The starting design is an antibody Fv that sits across a helical patch and a neighbouring strand-and-loop region of its target, a DUF3223 domain-containing protein from Enterobacterales. All structures and binding outcomes here come from computation, not measurement.

Target sequence: MVYIVADKFYSTKEEIKIEAQRILNKSVMGSKIEGDDYLFLLSLFQNHSEWENKSKGGFSEIITGKASHGTTCFYLKKERNLEDISFIHAIKCLKPKKE

Starting design: VH: QVQLVQSGAEVKKPGASVKVSCKASGYTSTSVFINWVRQAPRQGLEWMGMILLNYIYQRYAQKFKDRVTMTRDTSTSTVYMELSSLRSEDTAVYYCARRIRNSIRQALDYWGQGTLVTVSS VL: DIVMTQTPLSLSVTPGQPASISCRSSESLLNSDGYTLLYWYLHKPGQPPQLLIYLVSNRDSGVPDRFSGSGSGTDFTLKISRVEAEDVGVYYCMQNRQYPYTFGGGTKVEIK

The two are predicted to dock like this:
């Protein structure tokens, strides 16, 4: 049993949380997430139970920003608004793969 | 049934560019990478890079990074590979190939028919 | 880049006889989660390459059971227990353990 995010294998959800946290911590507030970090987050967030609803109408970027308790979180940048999305919740939604 | 259909053969002069299309038909999922692999005459297979069909992400092999551009038209499920500053050694058959995202297999499991690009003076 | 080395470069095989193709990688293809990212493709004349074997030893759907893959780490083998006329073509190993994906130089299989 293995978790797969961005075509990388992870033995535990904790490994995935560490990677998401690393991306969050290194991000400059309000700047876009690029390259393989973007692919990782996109792949992770597509497991979020509200993904269809939160990604509705499309988005151009994944960025960081302040949440309601002053913590930093990820947002989907839409044309006229920002849609928050929780990587903790997306990780909770992950299901292991077997072939 | 999934199909990958590529544009037709092309003849180009050195220094020109070529743009090869690859259309996914039959119910190809938005959860795929389209990879580009070429084969020069009497040579092996060489991976050039890949593109996500429905999101903004590409990865290029370092060898081609400065000359290759991959783009997509999500409305037609078509990807394009453009190779610029062509040289005679770029003469090859260019293949698109599917890899399903986030699958344990991670194989190039379905290939287009190939597009011959000939670069000659 | 991971270099993939195939031997032999060509085989001429009497129909019904076995064939064996070796592939060696310059680095281990085993990832940290126990998967070995090694694949075999057949490029038949006039056709695009087709997947034969994924993850060392698993046959793709529709691939006859006369094809088998084995190996670990850096050393891999594709065996054809009884070569048939339809098996003619060039066989390639491939790795996707790291970018760029790289292929072996190919092994041409012919019927004599």
């Amino acid at each position: 049993m293995v978790y797969i995010v961005a075509d990388k294998f992870y033995s535990t959800k904790e490994e995935i949380k560490i990677e998401a946290q690393r991306i969050l911590n290194k991000s400059v507030m309000g700047s876009k997430i690029e390259g393989d970090d973007y692919l990782f987050l996109l792949s992770l967030f597509q497991n979020h139970s509200e993904w269809e609803n939160k990604s509705k109408g499309g988005f151009s970027e994944i960025i960081t920003g302040k949440a309601s308790h002053g913590t930093t979180c990820f947002y989907l940048k839409k044309e006229r608004n920002l849609e928050d999305i929780s990587f903790i919740h997306a990780i909770k939604c992950l299901k292991p793969k077997k072939e | 049934q999934v199909q990958l259909v590529q544009s037709g053969a092309e003849v180009k002069k050195p220094g020109a560019s070529v743009k090869v299309s690859c259309k996914a038909s039959g119910y190809t999922s938005t959860s795929v990478f389209i990879n580009w692999v070429r084969q020069a005459p009497r040579q092996g297979l060489e991976w050039m890079g890949m593109i996500l069909l429905n999101y903004i992400y590409q990865r290029y092999a370092q060898k081609f990074k400065d000359r290759v551009t991959m783009t997509r038209d999500t409305s037609t499920s078509t990807v394009y590979m453009e190779l610029s500053s062509l040289r005679s050694e770029d003469t090859a058959v260019y293949y698109c190939a599917r890899r399903i995202r986030n699958s344990i297999r991670q194989a190039l499991d379905y290939w287009g028919q190939g597009t011959l690009v000939t670069v000659s003076s | 880049d991971i270099v993939m080395t195939q031997t032999p470069l060509s085989l001429s095989v009497t129909p019904g006889q076995p064939a064996s193709i070796s592939c060696r990688s310059s680095e281990s293809l085993l990832n940290s989660d126990g998967y070995t990212l090694l694949y075999w493709y057949l490029h038949k004349p006039g056709q695009p390459p087709q997947l034969l074997i994924y993850l060392v030893s698993n046959r793709d759907s529709g691939v006859p059971d006369r094809f088998s893959g084995s190996g670990s780490g850096t050393d891999f083998t594709l065996k054809i227990s009884r070569v048939e006329a339809e098996d003619v073509g060039v066989y390639y190993c491939m790795q996707n353990r790291q970018y760029p994906y790289t292929f072996g130089g190919g092994t041409k299989v012919e019927i004599k």

Numbering is sequential along each chain. On the helical side, VH Phe33, Tyr55 and Tyr57 cover a surface around target Leu39 and Leu42, while VH Arg59 forms a salt bridge with target Asp36. The third VH binding loop, CDR-H3, reaches target Ala6 and Asp7, and VL Asp33 and Tyr35 rest against target Phe9. Each design is made from, and compared with, the best so far, called the reference.

Q: VH Ile56 grazes target Tyr38 and Ser60, while VL Leu37 has no lasting target contact. What follows from VH p.Ile56Pro + VL p.Leu37Met?

A: The pair is predicted to improve binding and is carried forward. VH Pro56 settles against target Tyr38, while VL Met37 makes no stable contact. Proline may stiffen its loop and offer the aromatic ring a nonpolar partner, but neither mutation is tested alone.

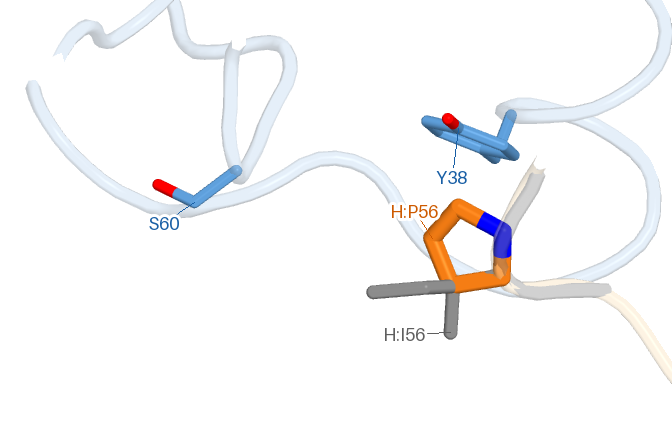
VH p.Ile56Pro, with the old side chain gray, the new one orange, and target Tyr38 and Ser60 blue. In every panel, a dashed line is a polar contact in that particular model; the description keeps to bonds found in a majority of the models.

Q: VH Asn102 lies against target Ile4 and hydrogen-bonds with target Ala6 and Asp7. How does VH p.Asn102Val fare?

A: The modelled interaction gets much weaker, and the reference stays. Valine only skims target Ile4 and Lys97, and VH Gln106 loses its bond to the target Asp7 backbone. This site probably needs a polar side chain, since valine's cannot form hydrogen bonds.

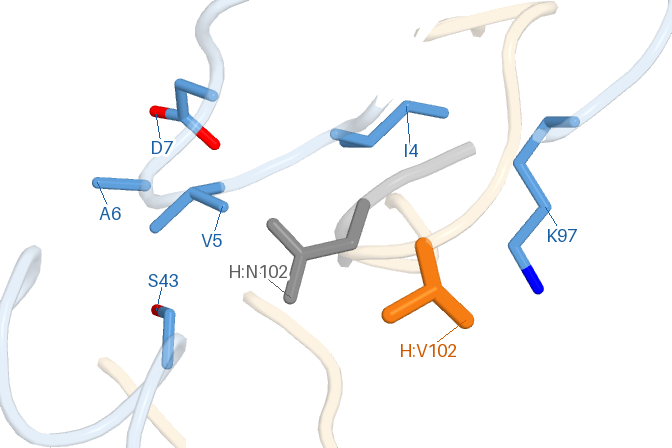
VH p.Asn102Val among target Ile4, Ala6, Asp7 and Lys97.

Q: VH Arg99 forms a salt bridge with target Asp7. What does VH p.Arg99Lys do?

A: This design is predicted to bind better and becomes the reference. Lysine rests against target Asp7 without the bridge, VH Ile104 gains contact with target Lys98, and VH Gln106 gives up its bond to the Asp7 backbone. Perhaps removing arginine's bulky tip lets the loop settle, which could outweigh the charge pair.

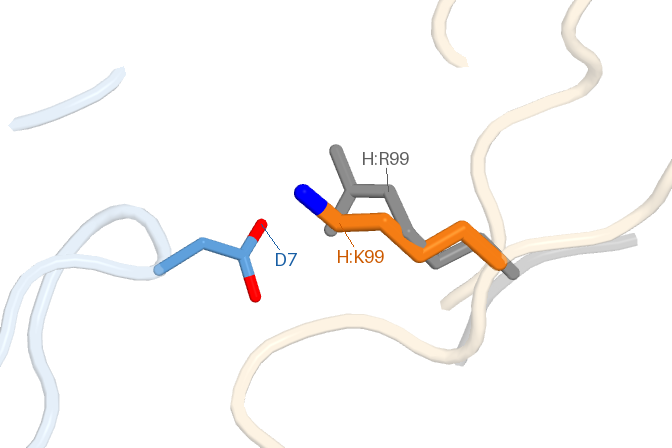
VH p.Arg99Lys beside target Asp7.

Q: VH Leu52 only brushes target Leu39 and Leu42. What comes of VH p.Leu52Ile?

A: It is predicted to impair binding severely and is dropped. Isoleucine still brushes target Leu39, but VH Asn102 loses its contacts with target Ile4 and Asp7. Branching next to the backbone may crowd neighbouring residues and shift CDR-H3, so even a lightly touching residue can matter through its shape.

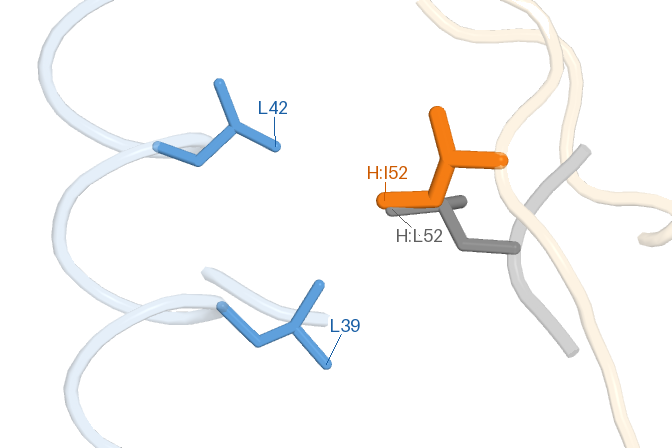
VH p.Leu52Ile near target Leu39 and Leu42.

Q: In the reference, VH Gln106 hydrogen-bonds to target Asp7 and lies against it and target Phe9. What happens with VH p.Gln106Asn?

A: The design is predicted to bind worse, so glutamine stays. Asparagine scarcely reaches either residue, and VL Asp33 loses a hydrogen bond to target Ser11. The amide is the same, but a side chain one carbon shorter probably cannot deliver it.

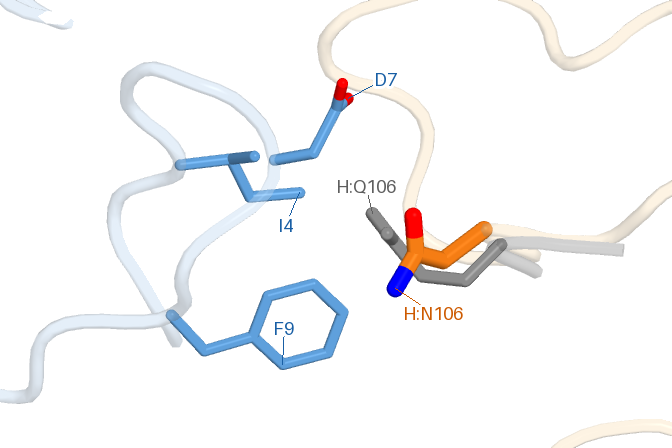
VH p.Gln106Asn with target Ile4, Asp7 and Phe9.

Q: With VH Gln106 still against target Asp7 and Phe9, what about VH p.Gln106Lys?

A: The modelled interaction gets far weaker, and the mutation is discarded. Lysine finds no lasting partner, despite the acidic target Asp7, and VH Pro56, Tyr57 and Asn102 lose contacts as others form. The position seems to need glutamine's combination of reach and neutral amide.

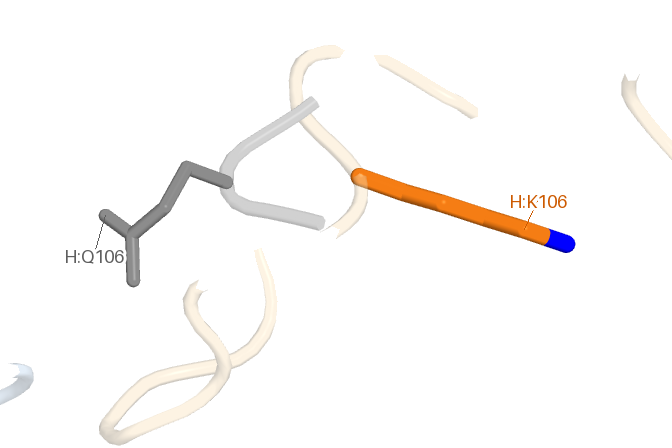
VH p.Gln106Lys, with the old binder overlaid on the new pose and no target residue close enough to draw.

Q: VH Arg101 hydrogen-bonds to target Ser43 and Gln46. VL Asp33 touches target Val2, Phe9 and Tyr10, bonds to Ser11 and lies near Glu15. How does VH p.Arg101Leu + VL p.Asp33Ala turn out?

A: The modelled interaction gets stronger, and both mutations enter the reference. VH Leu101 fits against target Ala6 and Ser43, VL Ala33 keeps contact with target Phe9, and VH Ser31 gains a hydrogen bond to target Gln46. Nonpolar packing and relief of repulsion from target Glu15 may outweigh the lost hydrogen bonds, though each mutation's share is unknown.

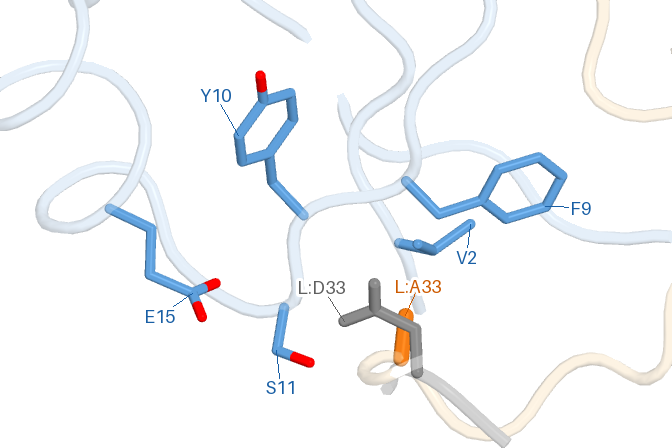
VL p.Asp33Ala with target Val2, Phe9, Tyr10, Ser11 and Glu15.

Q: VH Thr28 makes no sustained contact with the target. What is the effect of VH p.Thr28Asn?

A: Predicted binding is about the same, and the reference stands. Asparagine is equally unengaged, which probably explains why this polar exchange matters little.

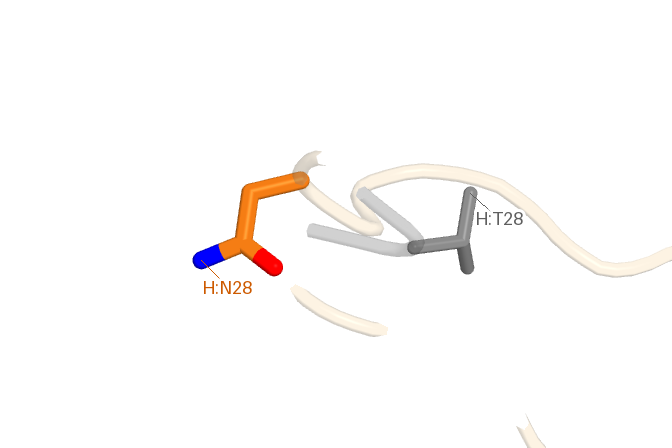
VH p.Thr28Asn, with the old binder overlaid on the new pose and no target residue within drawing range.

Q: VL Arg97 has no regular partner on the target. What does VL p.Arg97Leu bring?

A: The modelled interaction hardly changes, so arginine remains. Leucine finds no partner either, and VH Tyr55 slips off target Tyr38. The positive charge here appears to contribute little.

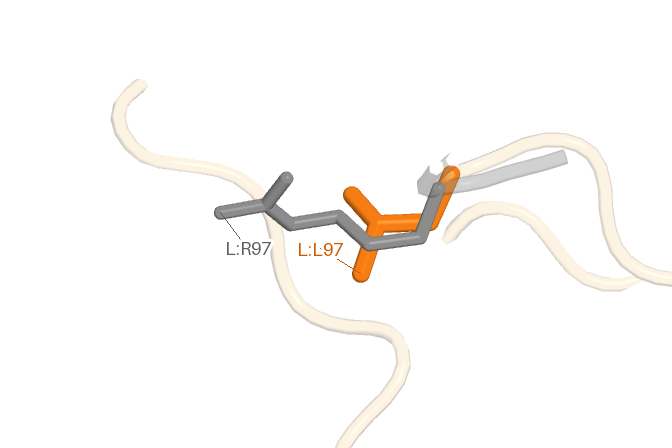
VL p.Arg97Leu, with no target residue near enough to show.

Q: VH Ser29 does not consistently touch the target. How does VH p.Ser29Leu compare?

A: It is predicted to bind about as well and is not kept. Leucine also stays clear of the target, so its added nonpolar surface presumably has nothing there to cover.

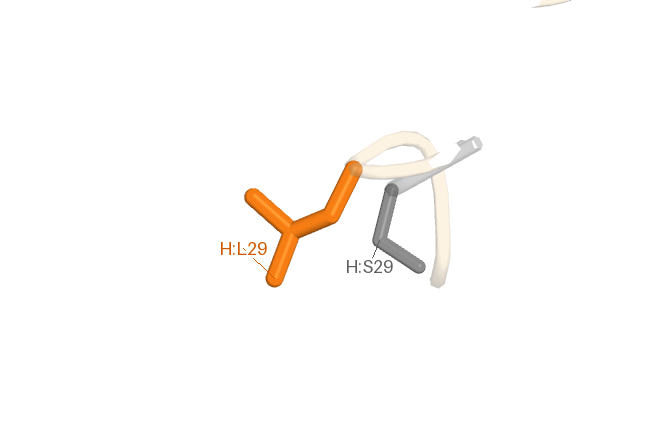
VH p.Ser29Leu, with no target residue close enough to appear.

Q: VH Ser31 hydrogen-bonds to target Gln46, while VH Gln58 holds no stable contact. What results from VH p.Ser31Asn + VH p.Gln58Thr?

A: Predicted binding stays level, and neither is retained. VH Asn31 keeps the bond and VH Thr58 remains unengaged, while VH Leu101 and Asn102 lose contact with target Ser43. Asparagine apparently does serine's job.

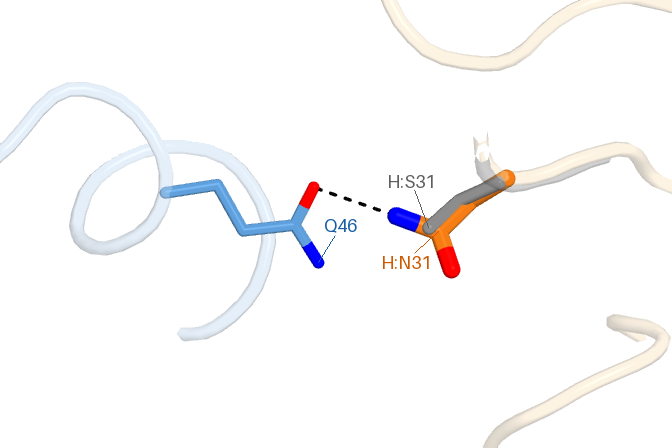
VH p.Ser31Asn beside target Gln46.

Q: VL Ser32 skims target Phe9 and Ser11, and VH Ser31 bonds to target Gln46. What about VH p.Ser31Asn + VL p.Ser32Lys?

A: No clear change in binding is predicted, and the reference holds. VH Asn31 again bonds to target Gln46, while VL Lys32 merely grazes target Ser11. The new charge forms no salt bridge and probably remains mostly in solvent.

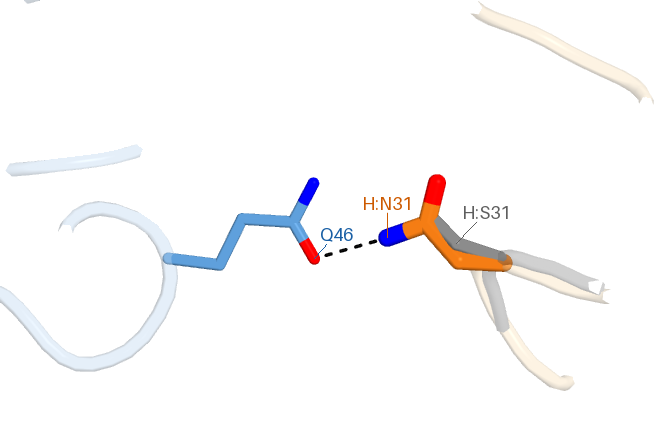
VH p.Ser31Asn and target Gln46.

Q: VH Leu52 brushes target Leu39 and Leu42, and VH Tyr55 lies against target Tyr38, Leu42 and Phe59. What follows from VH p.Leu52Pro + VH p.Tyr55Pro?

A: This design is predicted to bind far worse and is set aside. VH Pro52 loses touch with the target, and VH Pro55 retains only target Tyr38. Removing the aromatic ring likely uncovers the nonpolar patch, and added prolines may distort the loop; the two effects cannot be separated.

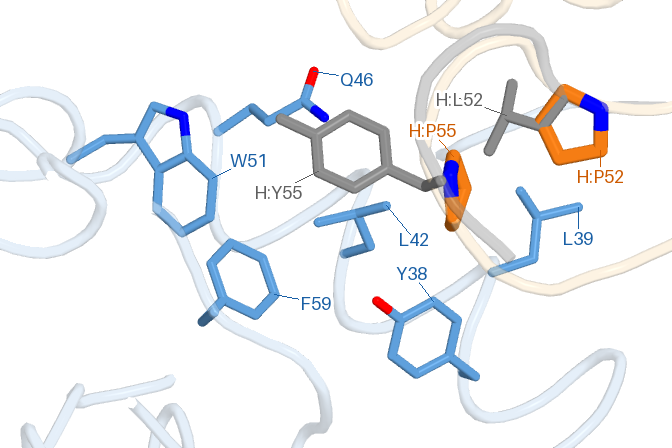
VH p.Leu52Pro + VH p.Tyr55Pro facing target Tyr38, Leu39, Leu42 and Phe59.

Q: VH Tyr57 touches target Gly35 and Leu39 and hydrogen-bonds to Asp36. VH Ile104 nestles among target Val2, Ile4, Phe9 and Lys97 through Glu99. How does VH p.Tyr57Arg + VH p.Ile104Pro fare?

A: The pair is predicted to impair binding greatly and is not kept. No reliable pose emerges, so contacts cannot explain the result. Arginine may suit target Leu39 poorly, or proline may bend CDR-H3 out of place.

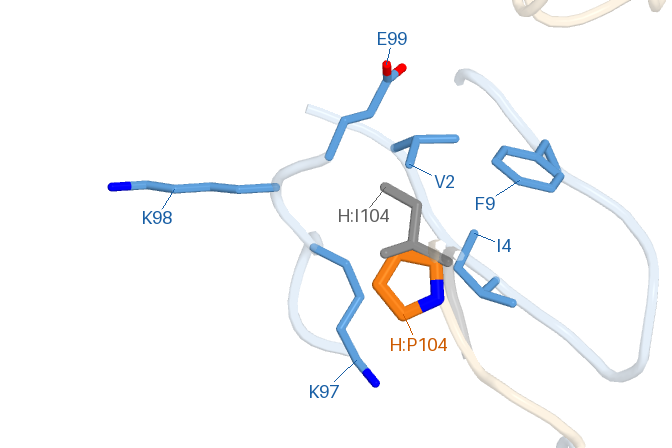
VH p.Ile104Pro with target Val2, Ile4, Phe9 and Lys97 through Glu99.

Q: VH Ser31 still bonds to target Gln46. What does VH p.Ser31Asn do alone?

A: The modelled interaction is essentially unchanged, and serine stays. The bond persists, although contacts elsewhere with target Ser43 and Glu99 lapse. Either small polar side chain seems adequate here.

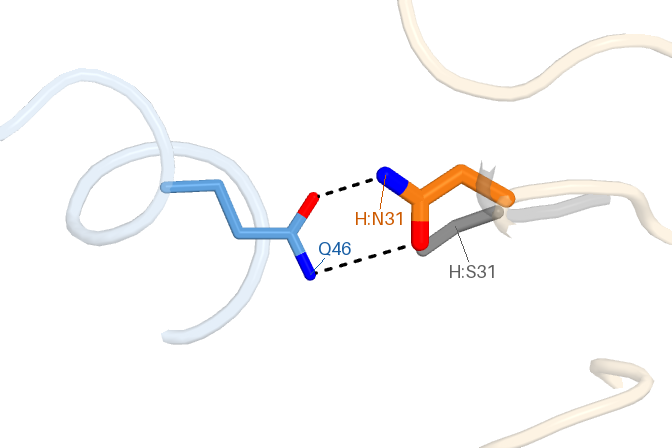
VH p.Ser31Asn next to target Gln46.

Q: VH Asn102 now hydrogen-bonds to the backbone of target Ala6 and Ser43 and, through its own backbone, to target Lys97. With VH Ser31 on target Gln46, what comes of VH p.Ser31Asn + VH p.Asn102Asp?

A: Predicted binding is comparable, so the reference remains. VH Asn31 keeps its bond. VH Asp102 loses the bonds to target Ala6 and Ser43 but adds a salt bridge to Lys97, and VH Lys99 bridges to target Asp7. These charge pairs plausibly offset the losses; unlike valine, aspartate can find another polar partner.

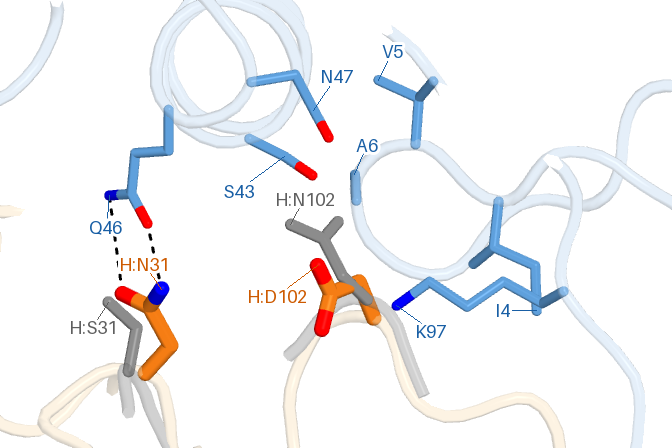
VH p.Ser31Asn + VH p.Asn102Asp with target Ala6, Ser43, Gln46 and Lys97.

Q: VH Tyr57 covers target Gly35 and Leu39 and bonds to Asp36, while VH Lys99 now only grazes target Asp7. What happens with VH p.Tyr57Phe + VH p.Lys99Ile?

A: The design is predicted to bind much as before and is not adopted. VH Phe57 keeps the packing without the hydrogen bond, and VH Ile99 has no lasting contact. This suggests that the ring matters more than its hydroxyl and that VH position 99 needs no charge, though opposing effects could cancel.

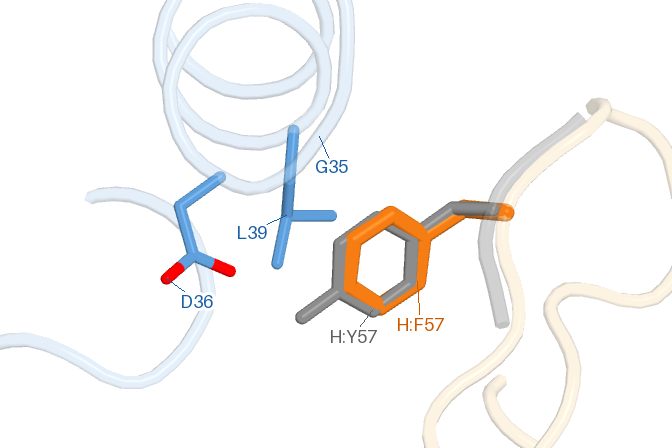
VH p.Tyr57Phe beside target Gly35, Asp36 and Leu39.

Q: VH Ser103 skims target Ile4, and VH Ile104 sits among target Val2, Ile4, Phe9 and Lys97 through Glu99. What is the effect of VH p.Ser103Thr + VH p.Ile104Leu?

A: The modelled interaction holds about steady, leaving the reference in place. VH Thr103 lightly touches target Ile4 and Ala6, while VH Leu104 keeps target Phe9, Lys98 and Glu99. A similarly sized nonpolar side chain apparently preserves enough of the packing.

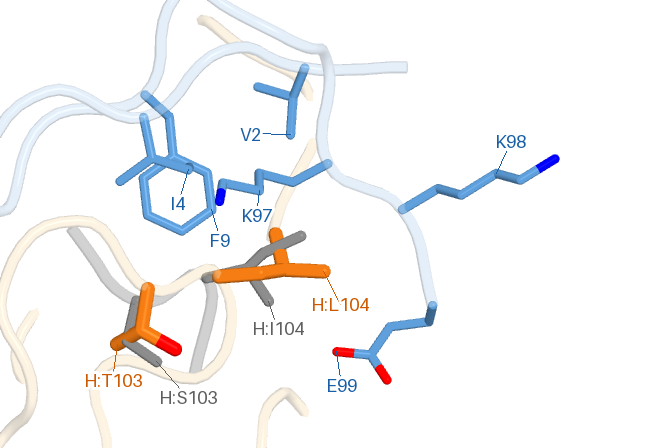
VH p.Ser103Thr + VH p.Ile104Leu with target Val2, Ile4, Phe9 and Lys97 through Glu99.

The best design overall carries VH p.Ile56Pro + VH p.Arg99Lys + VH p.Arg101Leu + VL p.Asp33Ala + VL p.Leu37Met. It is predicted to bind far better than the start, with a confidently modelled interface.

Final design: VH: QVQLVQSGAEVKKPGASVKVSCKASGYTSTSVFINWVRQAPRQGLEWMGMILLNYPYQRYAQKFKDRVTMTRDTSTSTVYMELSSLRSEDTAVYYCARKILNSIRQALDYWGQGTLVTVSS VL: DIVMTQTPLSLSVTPGQPASISCRSSESLLNSAGYTMLYWYLHKPGQPPQLLIYLVSNRDSGVPDRFSGSGSGTDFTLKISRVEAEDVGVYYCMQNRQYPYTFGGGTKVEIK

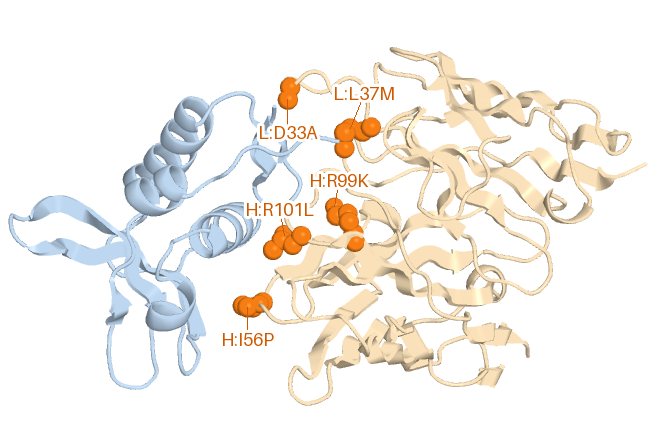
The final complex, with the target pale blue, the binder pale orange and the mutated side chains as orange spheres.

On the target's helical side, the predictions favor aromatic rings at VH 33, 55 and 57, with VH Pro56, over target Tyr38, Leu39 and Leu42. Leucine suits VH 52, VH Arg59 pairs with target Asp36, and a small polar residue at VH 31 serves target Gln46.

In CDR-H3, they favor lysine over arginine at VH 99, asparagine or aspartate at 102, isoleucine or leucine at 104, and glutamine at 106 to reach target Asp7 and Phe9. VH Leu101 and VL Ala33 are favored as a pair, with VL Asn31, Ala33, Tyr35 and Met37 gathered around target Phe9.

The predictions argue against isoleucine at VH 52, valine at VH 102, and asparagine or lysine at VH 106. They also disfavor prolines together at VH 52 and 55, and VH Arg57 combined with VH Pro104. Mutations at VH 28, VH 29 and VL 97, which do not engage the target, bring no predicted gain.